Designing a helical minibinder for V-type ATPase subunit E

This site on subunit E of the Clostridium V-type proton ATPase poses a problem of mixed chemistry. Its helices expose leucines, valines and methionines among glutamates and lysines, so a binder must cover a greasy surface while accommodating the charges around it. The structures here are computed, as is every verdict on whether binding rises, falls or holds.

Target sequence: MSNLDNLTSKIIEDAKKKADNIIAEAKEKESQIIEKKKKEAEKSSQNVIEKANLEGKNLFDRAISKTELKVRNEKLVAKQTVINKVFNEAVKELNAMNKEQFLSYVKEQIKSLPISGEQNIIVASKDKEKITSEFLNELNGELKNAKIILSEETREINGGFILSKDGIEINCSFADVIDSLRYDLENEVANMLFD

Starting binder: GDDDERQELASEVSSEMRERIMERREEIEEIEEEEDDDDDDEEEELEEALLELAIMKFALKIIIAVLLLGYDGPRRRR

Predicted structure:
């Protein structure tokens, strides 16, 4: 082989080797780009899943909180209903008192009031006949600064009595007396029935 | 004294209601003994009966308070 033929073969071989190296580097860069894109896609997919799980948890937590608030509000309405039933039951039982019990209540209640002068006692129609002149004489004998007179007027009250003088009324109906205790009783009822 | 008269009235009125409370409690005990554990209607009946009993017991406390304390003018208990 001539020296020229050896040089030509060397040049061709070197050019082919450089071309092969260029192709190998391009494939390596291609592989690196694909690998990077796969890792980015995997991370994005994981972020989407994690975000969906967090949003699901937040939705669940909000639903639970909303249900708890609804239950609390329903309990408040139920407490008021029960308290009203308790008050109505108490009025009903006070109205179940017989004549002697009713008159004892009227006498003791009037004796505890800071009243003076002539007071008209007003009762419901069903109770008017219970207020006899004998009872009034006994009551008035026990009062110091007041005198009780039976009014011809009756009032639509669910038991008890009203005292009236000069247009000023003291309402001692059973419903009104119980209502005056309402503030103290609502807390106690709630504690006993719901705790 | 006047306190004795109020206590006597409260005792008389409350004794009648205590008897009804005891009768209702006995009825509730019978409901509990007859309850088959697989009947939701009987469980609801028991719950309503227990609520009624609680209402009666607290109404009794109110009645005793009304009869013993009376109404002596505005109380500053707000």
């Amino acid at each position: 082989m001539s020296n020229l033929d050896n040089l030509t073969s060397k040049i061709i071989e070197d050019a082919k080797k450089k071309a092969d190296n260029i192709i190998a580097e391009a494939k390596e860069k291609e592989s690196q780009i694909i690998e990077k894109k796969k890792k980015e896609a995997e991370k994005s997919s994981q972020n989407v899943i994690e975000k969906a799980n967090l949003e699901g948890k937040n939705l669940f937590d909000r639903a639970i909180s909303k249900t708890e608030l609804k239950v609390r509000n329903e309990k408040l309405v139920a407490k008021q209903t029960v308290i009203n039933k308790v008050f109505n039951e108490a009025v009903k039982e006070l109205n179940a008192m017989n004549k002697e019990q009713f008159l004892s209540y009227v006498k003791e209640q009037i004796k505890s009031l800071p009243i003076s002068g002539e007071q008209n006692i007003i009762v419901a129609s069903k109770d008017k006949e219970k207020i006899t002149s004998e009872f009034l004489n006994e009551l008035n004998g026990e009062l110091k600064n007041a005198k009780i007179i039976l009014s011809e007027e009756t009032r639509e009250i669910n038991g008890g009595f009203i005292l009236s003088k000069d247009g000023i009324e003291i309402n001692c109906s059973f419903a009104d007396v119980i209502d005056s205790l309402r503030y103290d009783l609502e807390n106690e009822v709630a504690n006993m029935l719901f705790d | 004294g006047d306190d004795d008269e109020r206590q006597e009235l409260a005792s008389e009125v409350s004794s009648e209601m205590r008897e009804r409370i005891m009768e209702r409690r006995e009825e509730i005990e019978e409901i509990e003994e007859e309850e088959d554990d697989d009947d939701d209607d009987e469980e609801e009946e028991l719950e309503e009966a227990l609520l009624e009993l609680a209402i009666m017991k607290f109404a009794l406390k109110i009645i005793i308070a009304v009869l013993l304390l009376g109404y002596d003018g505005p109380r500053r208990r707000r």

The binder has two helices and a tail. Residues numbered up to 78 below are the binder's, and all higher numbers are the target's. Each mutant is compared with the baseline, the best design so far.

1. A65Y and R78Y make no predicted difference to complex formation. On helix 2, Y65 reaches target L185, where alanine had no steady contact, while Y78 in the tail holds nothing. Y71 also loses target S180. The baseline stays.

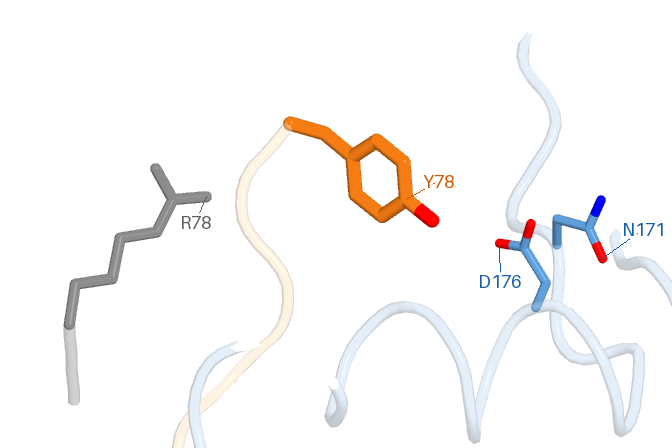
R78Y near target N171 and D176, with the old side chain gray, the new one orange and target residues blue. The close-ups each come from a single predicted structure, whose polar contacts are dashed; the discussion ignores those that don't recur across predictions.

2. Adding M17R, L51M, G73V and R77Y is expected to leave binding unchanged. On helix 1, R17 replaces methionine's packing against target E93 with a salt bridge and a backbone hydrogen bond. Exposed charge pairs often gain little, since water competes for them. The other new residues make little or no contact.

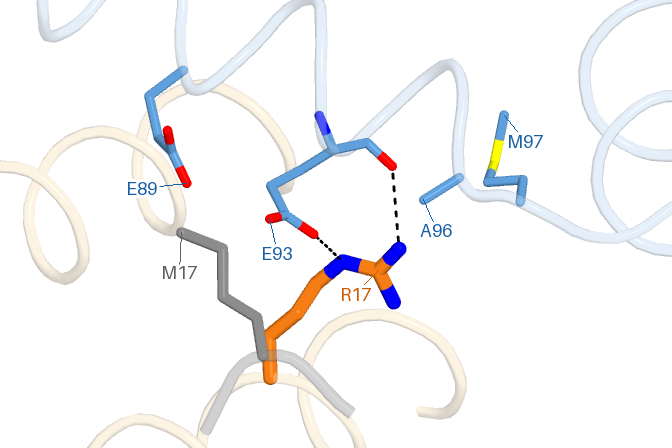
M17R with target E89, E93, A96 and M97.

3. Swap in A59T and P74A, and the binder ends up stronger in the prediction. T59 on helix 2 keeps alanine's partners, target E89 and A90, and A74 in the tail only grazes S180. Other contacts shift: K61 trades M192 for a salt bridge to E188, I62 trades F87 for L181, and A54 gains M192. Helix 2 may sit better, though neither mutation can be credited alone. This mutant becomes the baseline.

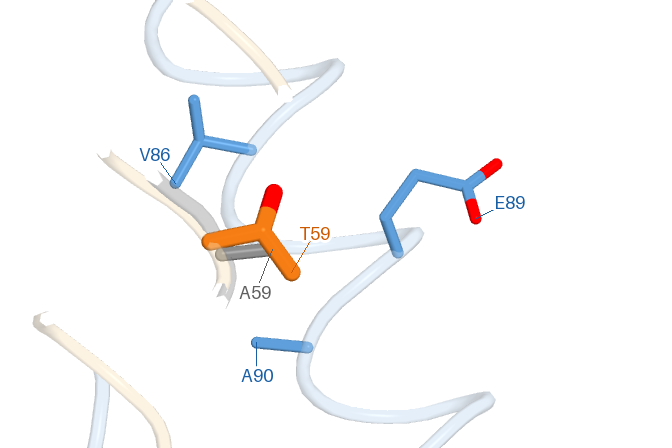
A59T with target V86, E89 and A90.

4. The computed consequence of R6Q, R20A, I55Y and F58I is a large loss of binding. Q6 lacks arginine's hydrogen bonds to target E108 and S112, and A20 cannot bridge to E93. Y55 moves from K85 and V86 to V82 and L193, while I58 gives up L185 and E188. Losing the polar anchors on helix 1 is a plausible cause, but so is the repacking.

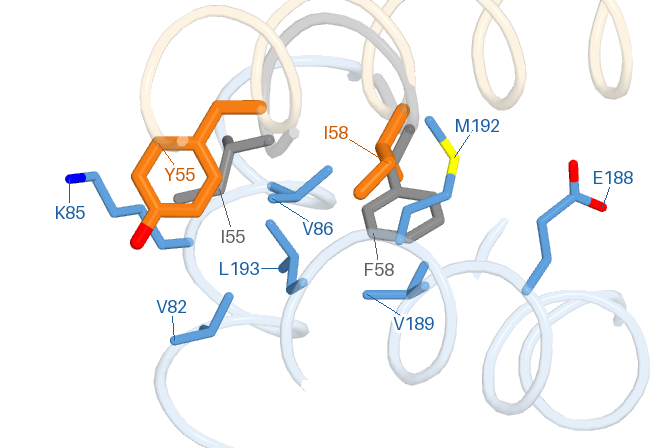
F58I and I55Y with target V82, K85, V86, V189, M192 and L193.

5. With L51M and I55V added, predicted binding is about the same. M51 reaches target M192, whereas the shorter V55 keeps K85 but loses V86. The two changes may offset each other, and neither is retained.

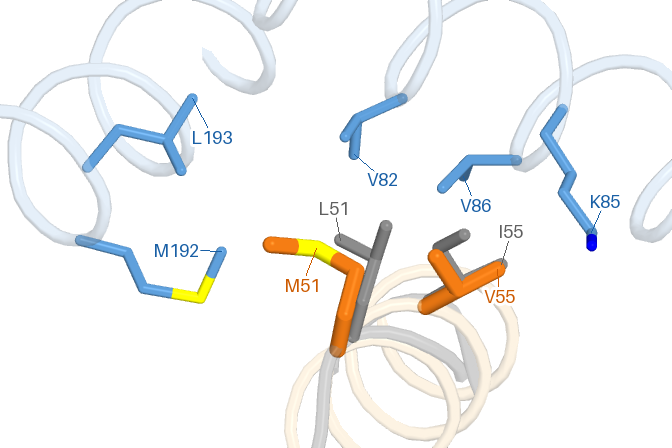
I55V and L51M with target K85, V86 and M192.

6. Swap in G1Y and V13M, and the modelled binder is weaker. Y1 finds no steady partner. M13 keeps target M97 but loses Q101, and L67 comes off L94. Compact valine may fit this face of helix 1 better than a long, flexible chain.

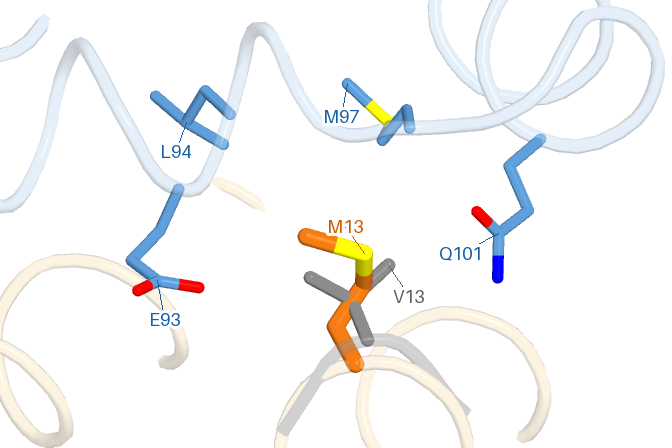
V13M with target L94, M97 and Q101.

7. E5D, R6T, I62W and I63M bring a large predicted loss. No reliable pose emerges, so we can only reason from the old contacts. I62 sat among target A90, I178, L181 and L185, where tryptophan may be too bulky. I63 covered A90, E93 and L94, and threonine is probably too short to reproduce the hydrogen bonds of R6.

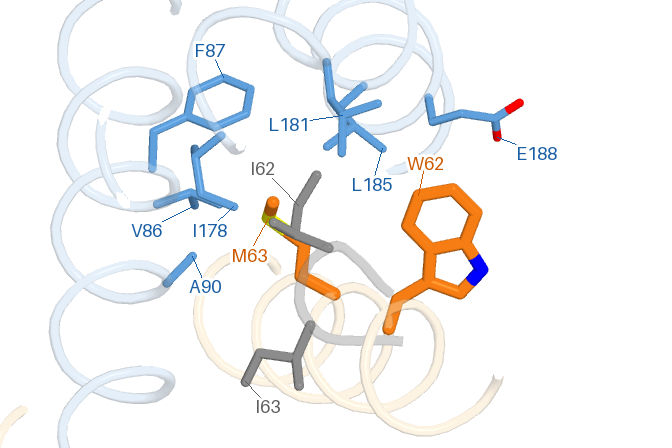
I63M and I62W with target F87, A90, I178, L181 and L185.

8. Adding D2R, E5N, V13S and M17Y is predicted to make binding much weaker. None of the new residues holds the target, whereas E5 lay against E108, V13 against M97 and Q101, and M17 against E93. Helix 1 seems to lose its grip, perhaps partly because serine offers so little nonpolar surface.

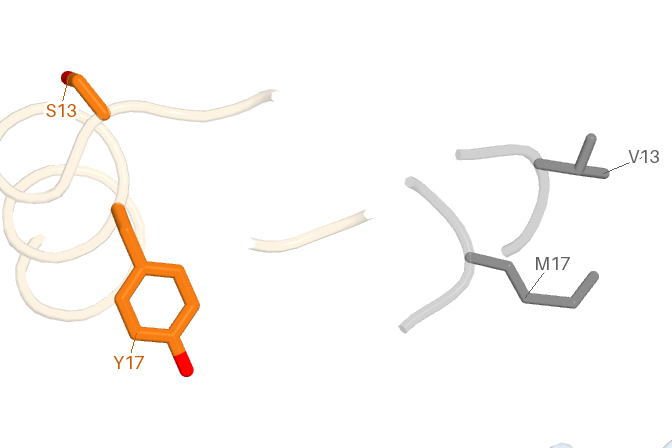
V13S and M17Y, with no target residue close enough to draw.

9. Swap in F58D, K61R, L67H and R78F, and the result is a far weaker predicted binder. Its placement is too uncertain to read contacts from. D58 would bring negative charge to target V86, V189 and M192, close to E188, and H67 would put a polar ring where leucine covered L94 and Y105. Burying either is likely to be costly.

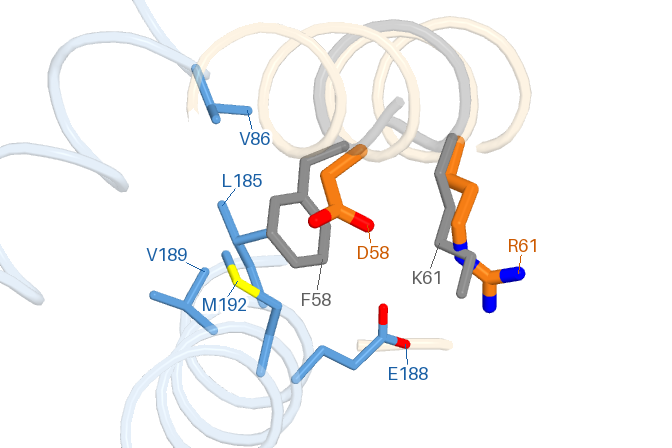
F58D and K61R laid onto the baseline pose, with target V86, L185, E188, V189 and M192.

10. For E5R, F58A, I62V and Y71K, the computed consequence is a gain. R5 turns a like-charge encounter with target E108 into a salt bridge, although it lies near K107. The smaller A58 retains V86 and M192, V62 exchanges L181 for F87, and A54 and I55 reach L193, suggesting that helix 2 settles differently. In the tail, Y71 contacted S112 and L113; K71 instead hydrogen-bonds to Q109, S180 and N171 and lies against C172 and V177. All four mutations enter the baseline, with their separate contributions unknown.

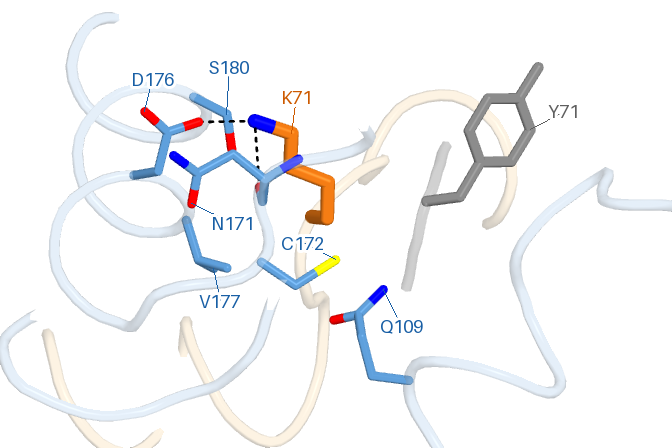
Y71K with target Q109, N171, C172, V177 and S180.

11. Adding K61Y and R75G should, by the calculation, leave binding as it is. Y61 gives up the salt bridge to target E188 but extends its packing to L185 and V189, apparently an even trade. G75 replaces a contact with P114 by a backbone hydrogen bond to D184.

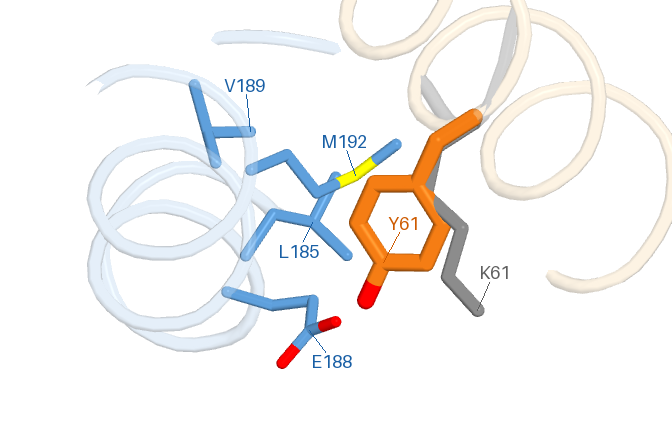
K61Y with target L185, E188, V189 and M192.

12. Swap in R5K and E12P, and the binder is predicted to end up weaker. The pose shifts, K5 loses target E108, and R6 lets go of both E108 and S112. Position 12 only brushes Q101 before and after, but proline lacks the amide hydrogen a helix needs and may distort helix 1.

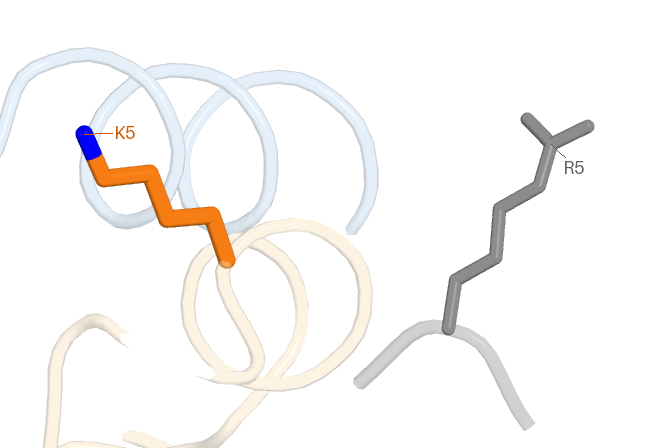
R5K, with no target residue close enough to draw.

13. I63V and R75G have no appreciable effect on modelled binding. V63 loses target E93 but keeps A90 and L94, which may be the contacts that matter. G75 now has no steady partner, so the old contact with P114 looks dispensable.

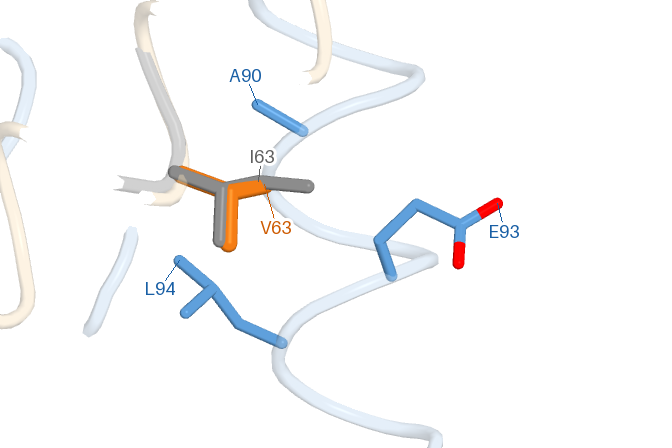
I63V with target A90, E93 and L94.

14. Adding R5F, L9F, G70R and K71E leaves expected binding about level. F5 lies against target E108 without a salt bridge, and F9 keeps leucine's partners Q101, S104 and Y105. R70 holds nothing, and E71 exchanges lysine's network for L113. New contacts from V66 to Y105 and from the L69 backbone to Q109 may compensate. Neither R5 nor K71 appears essential.

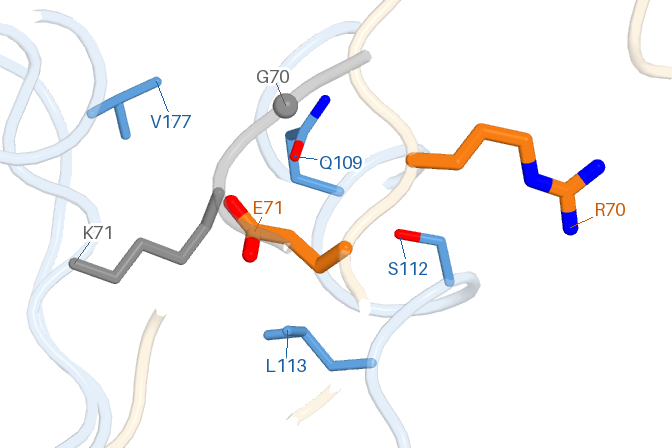
K71E and G70R with target Q109, S112, L113 and V177.

15. Swap in I31F and A65M, and the mutant is predicted to bind much like the baseline. Position 31 stays off the interface, and M65 touches target L185 as alanine now does. As with tyrosine earlier, extra bulk here seems to add little.

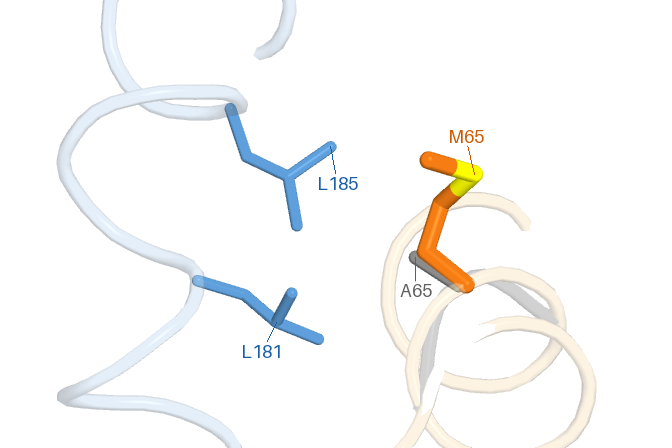
A65M with target L181 and L185.

16. The computed consequence of D2S and D72N is no real difference. S2 gains a hydrogen bond to target E108, while position 72 goes from skimming Q109 to skimming S112, L113 and P114. Both lie in loops, where contacts may be too exposed to count for much.

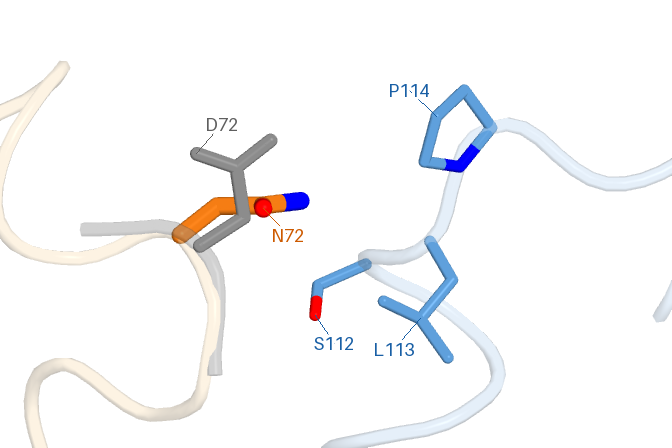
D72N with target S112, L113 and P114.

17. Adding A54N and R78Q is predicted to preserve binding. N54 rests on target L193 as alanine did, and position 78 remains free. Position 54 probably lies near enough to the rim to tolerate an amide.

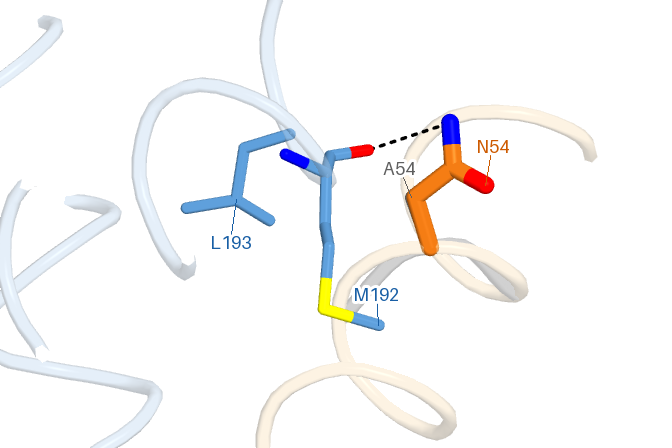
A54N with target M192 and L193.

18. Swap in A54N and K61Y, and modelled binding again matches the baseline. N54 keeps target L193, and Y61 once more trades the E188 salt bridge for broader packing. Two substitutions tolerated in other mutants remain neutral together.

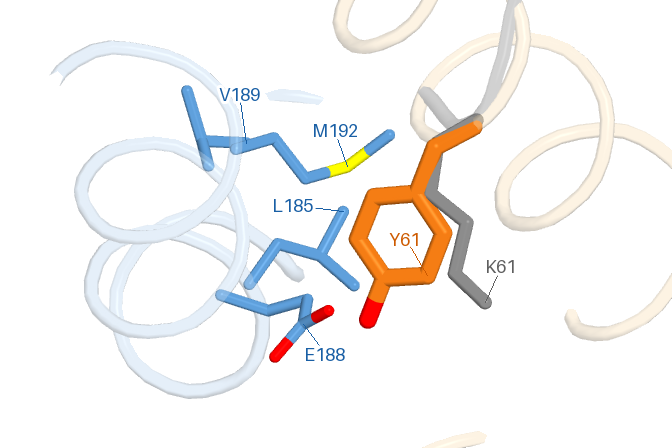
K61Y with target L185, E188, V189 and M192.

The best design is therefore mutant 10, which carries E5R, F58A, A59T, I62V, Y71K and P74A. It has a confidently modelled interface and is predicted to bind far better than the start.

Final binder: GDDDRRQELASEVSSEMRERIMERREEIEEIEEEEDDDDDDEEEELEEALLELAIMKATLKVIIAVLLLGKDGARRRR

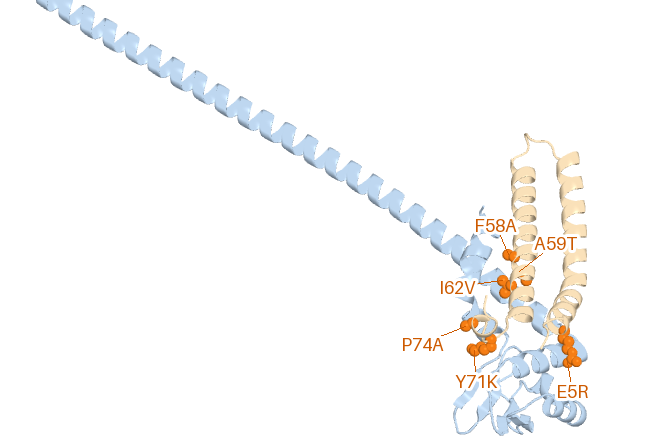
The final complex, with the target pale blue, the binder pale orange and the changed side chains as orange spheres.

The predictions favor a mostly nonpolar face on helix 2, built from modest side chains. Binder I55 and A58 cover target V86 and its neighbors, T59 meets E89 and A90, and V62, I63, V66 and L67 fill the surface around A90, L94, V177 and I178. At the edge, position 61 accepts either lysine, pairing with E188, or tyrosine, spreading over nearby nonpolar residues.

On helix 1, they favor R6 hydrogen-bonded to target E108 and S112, leucine or phenylalanine at 9, compact V13 against M97 and Q101, and R20 paired with E93. R5 and K71 make useful-looking polar contacts but appear replaceable, and the end of the tail seems to matter little.

The features to avoid, inferred from mutants with several changes each, are tryptophan at 62, charged or polar groups at 58 and 67, proline within helix 1, and replacement of R6 or V13.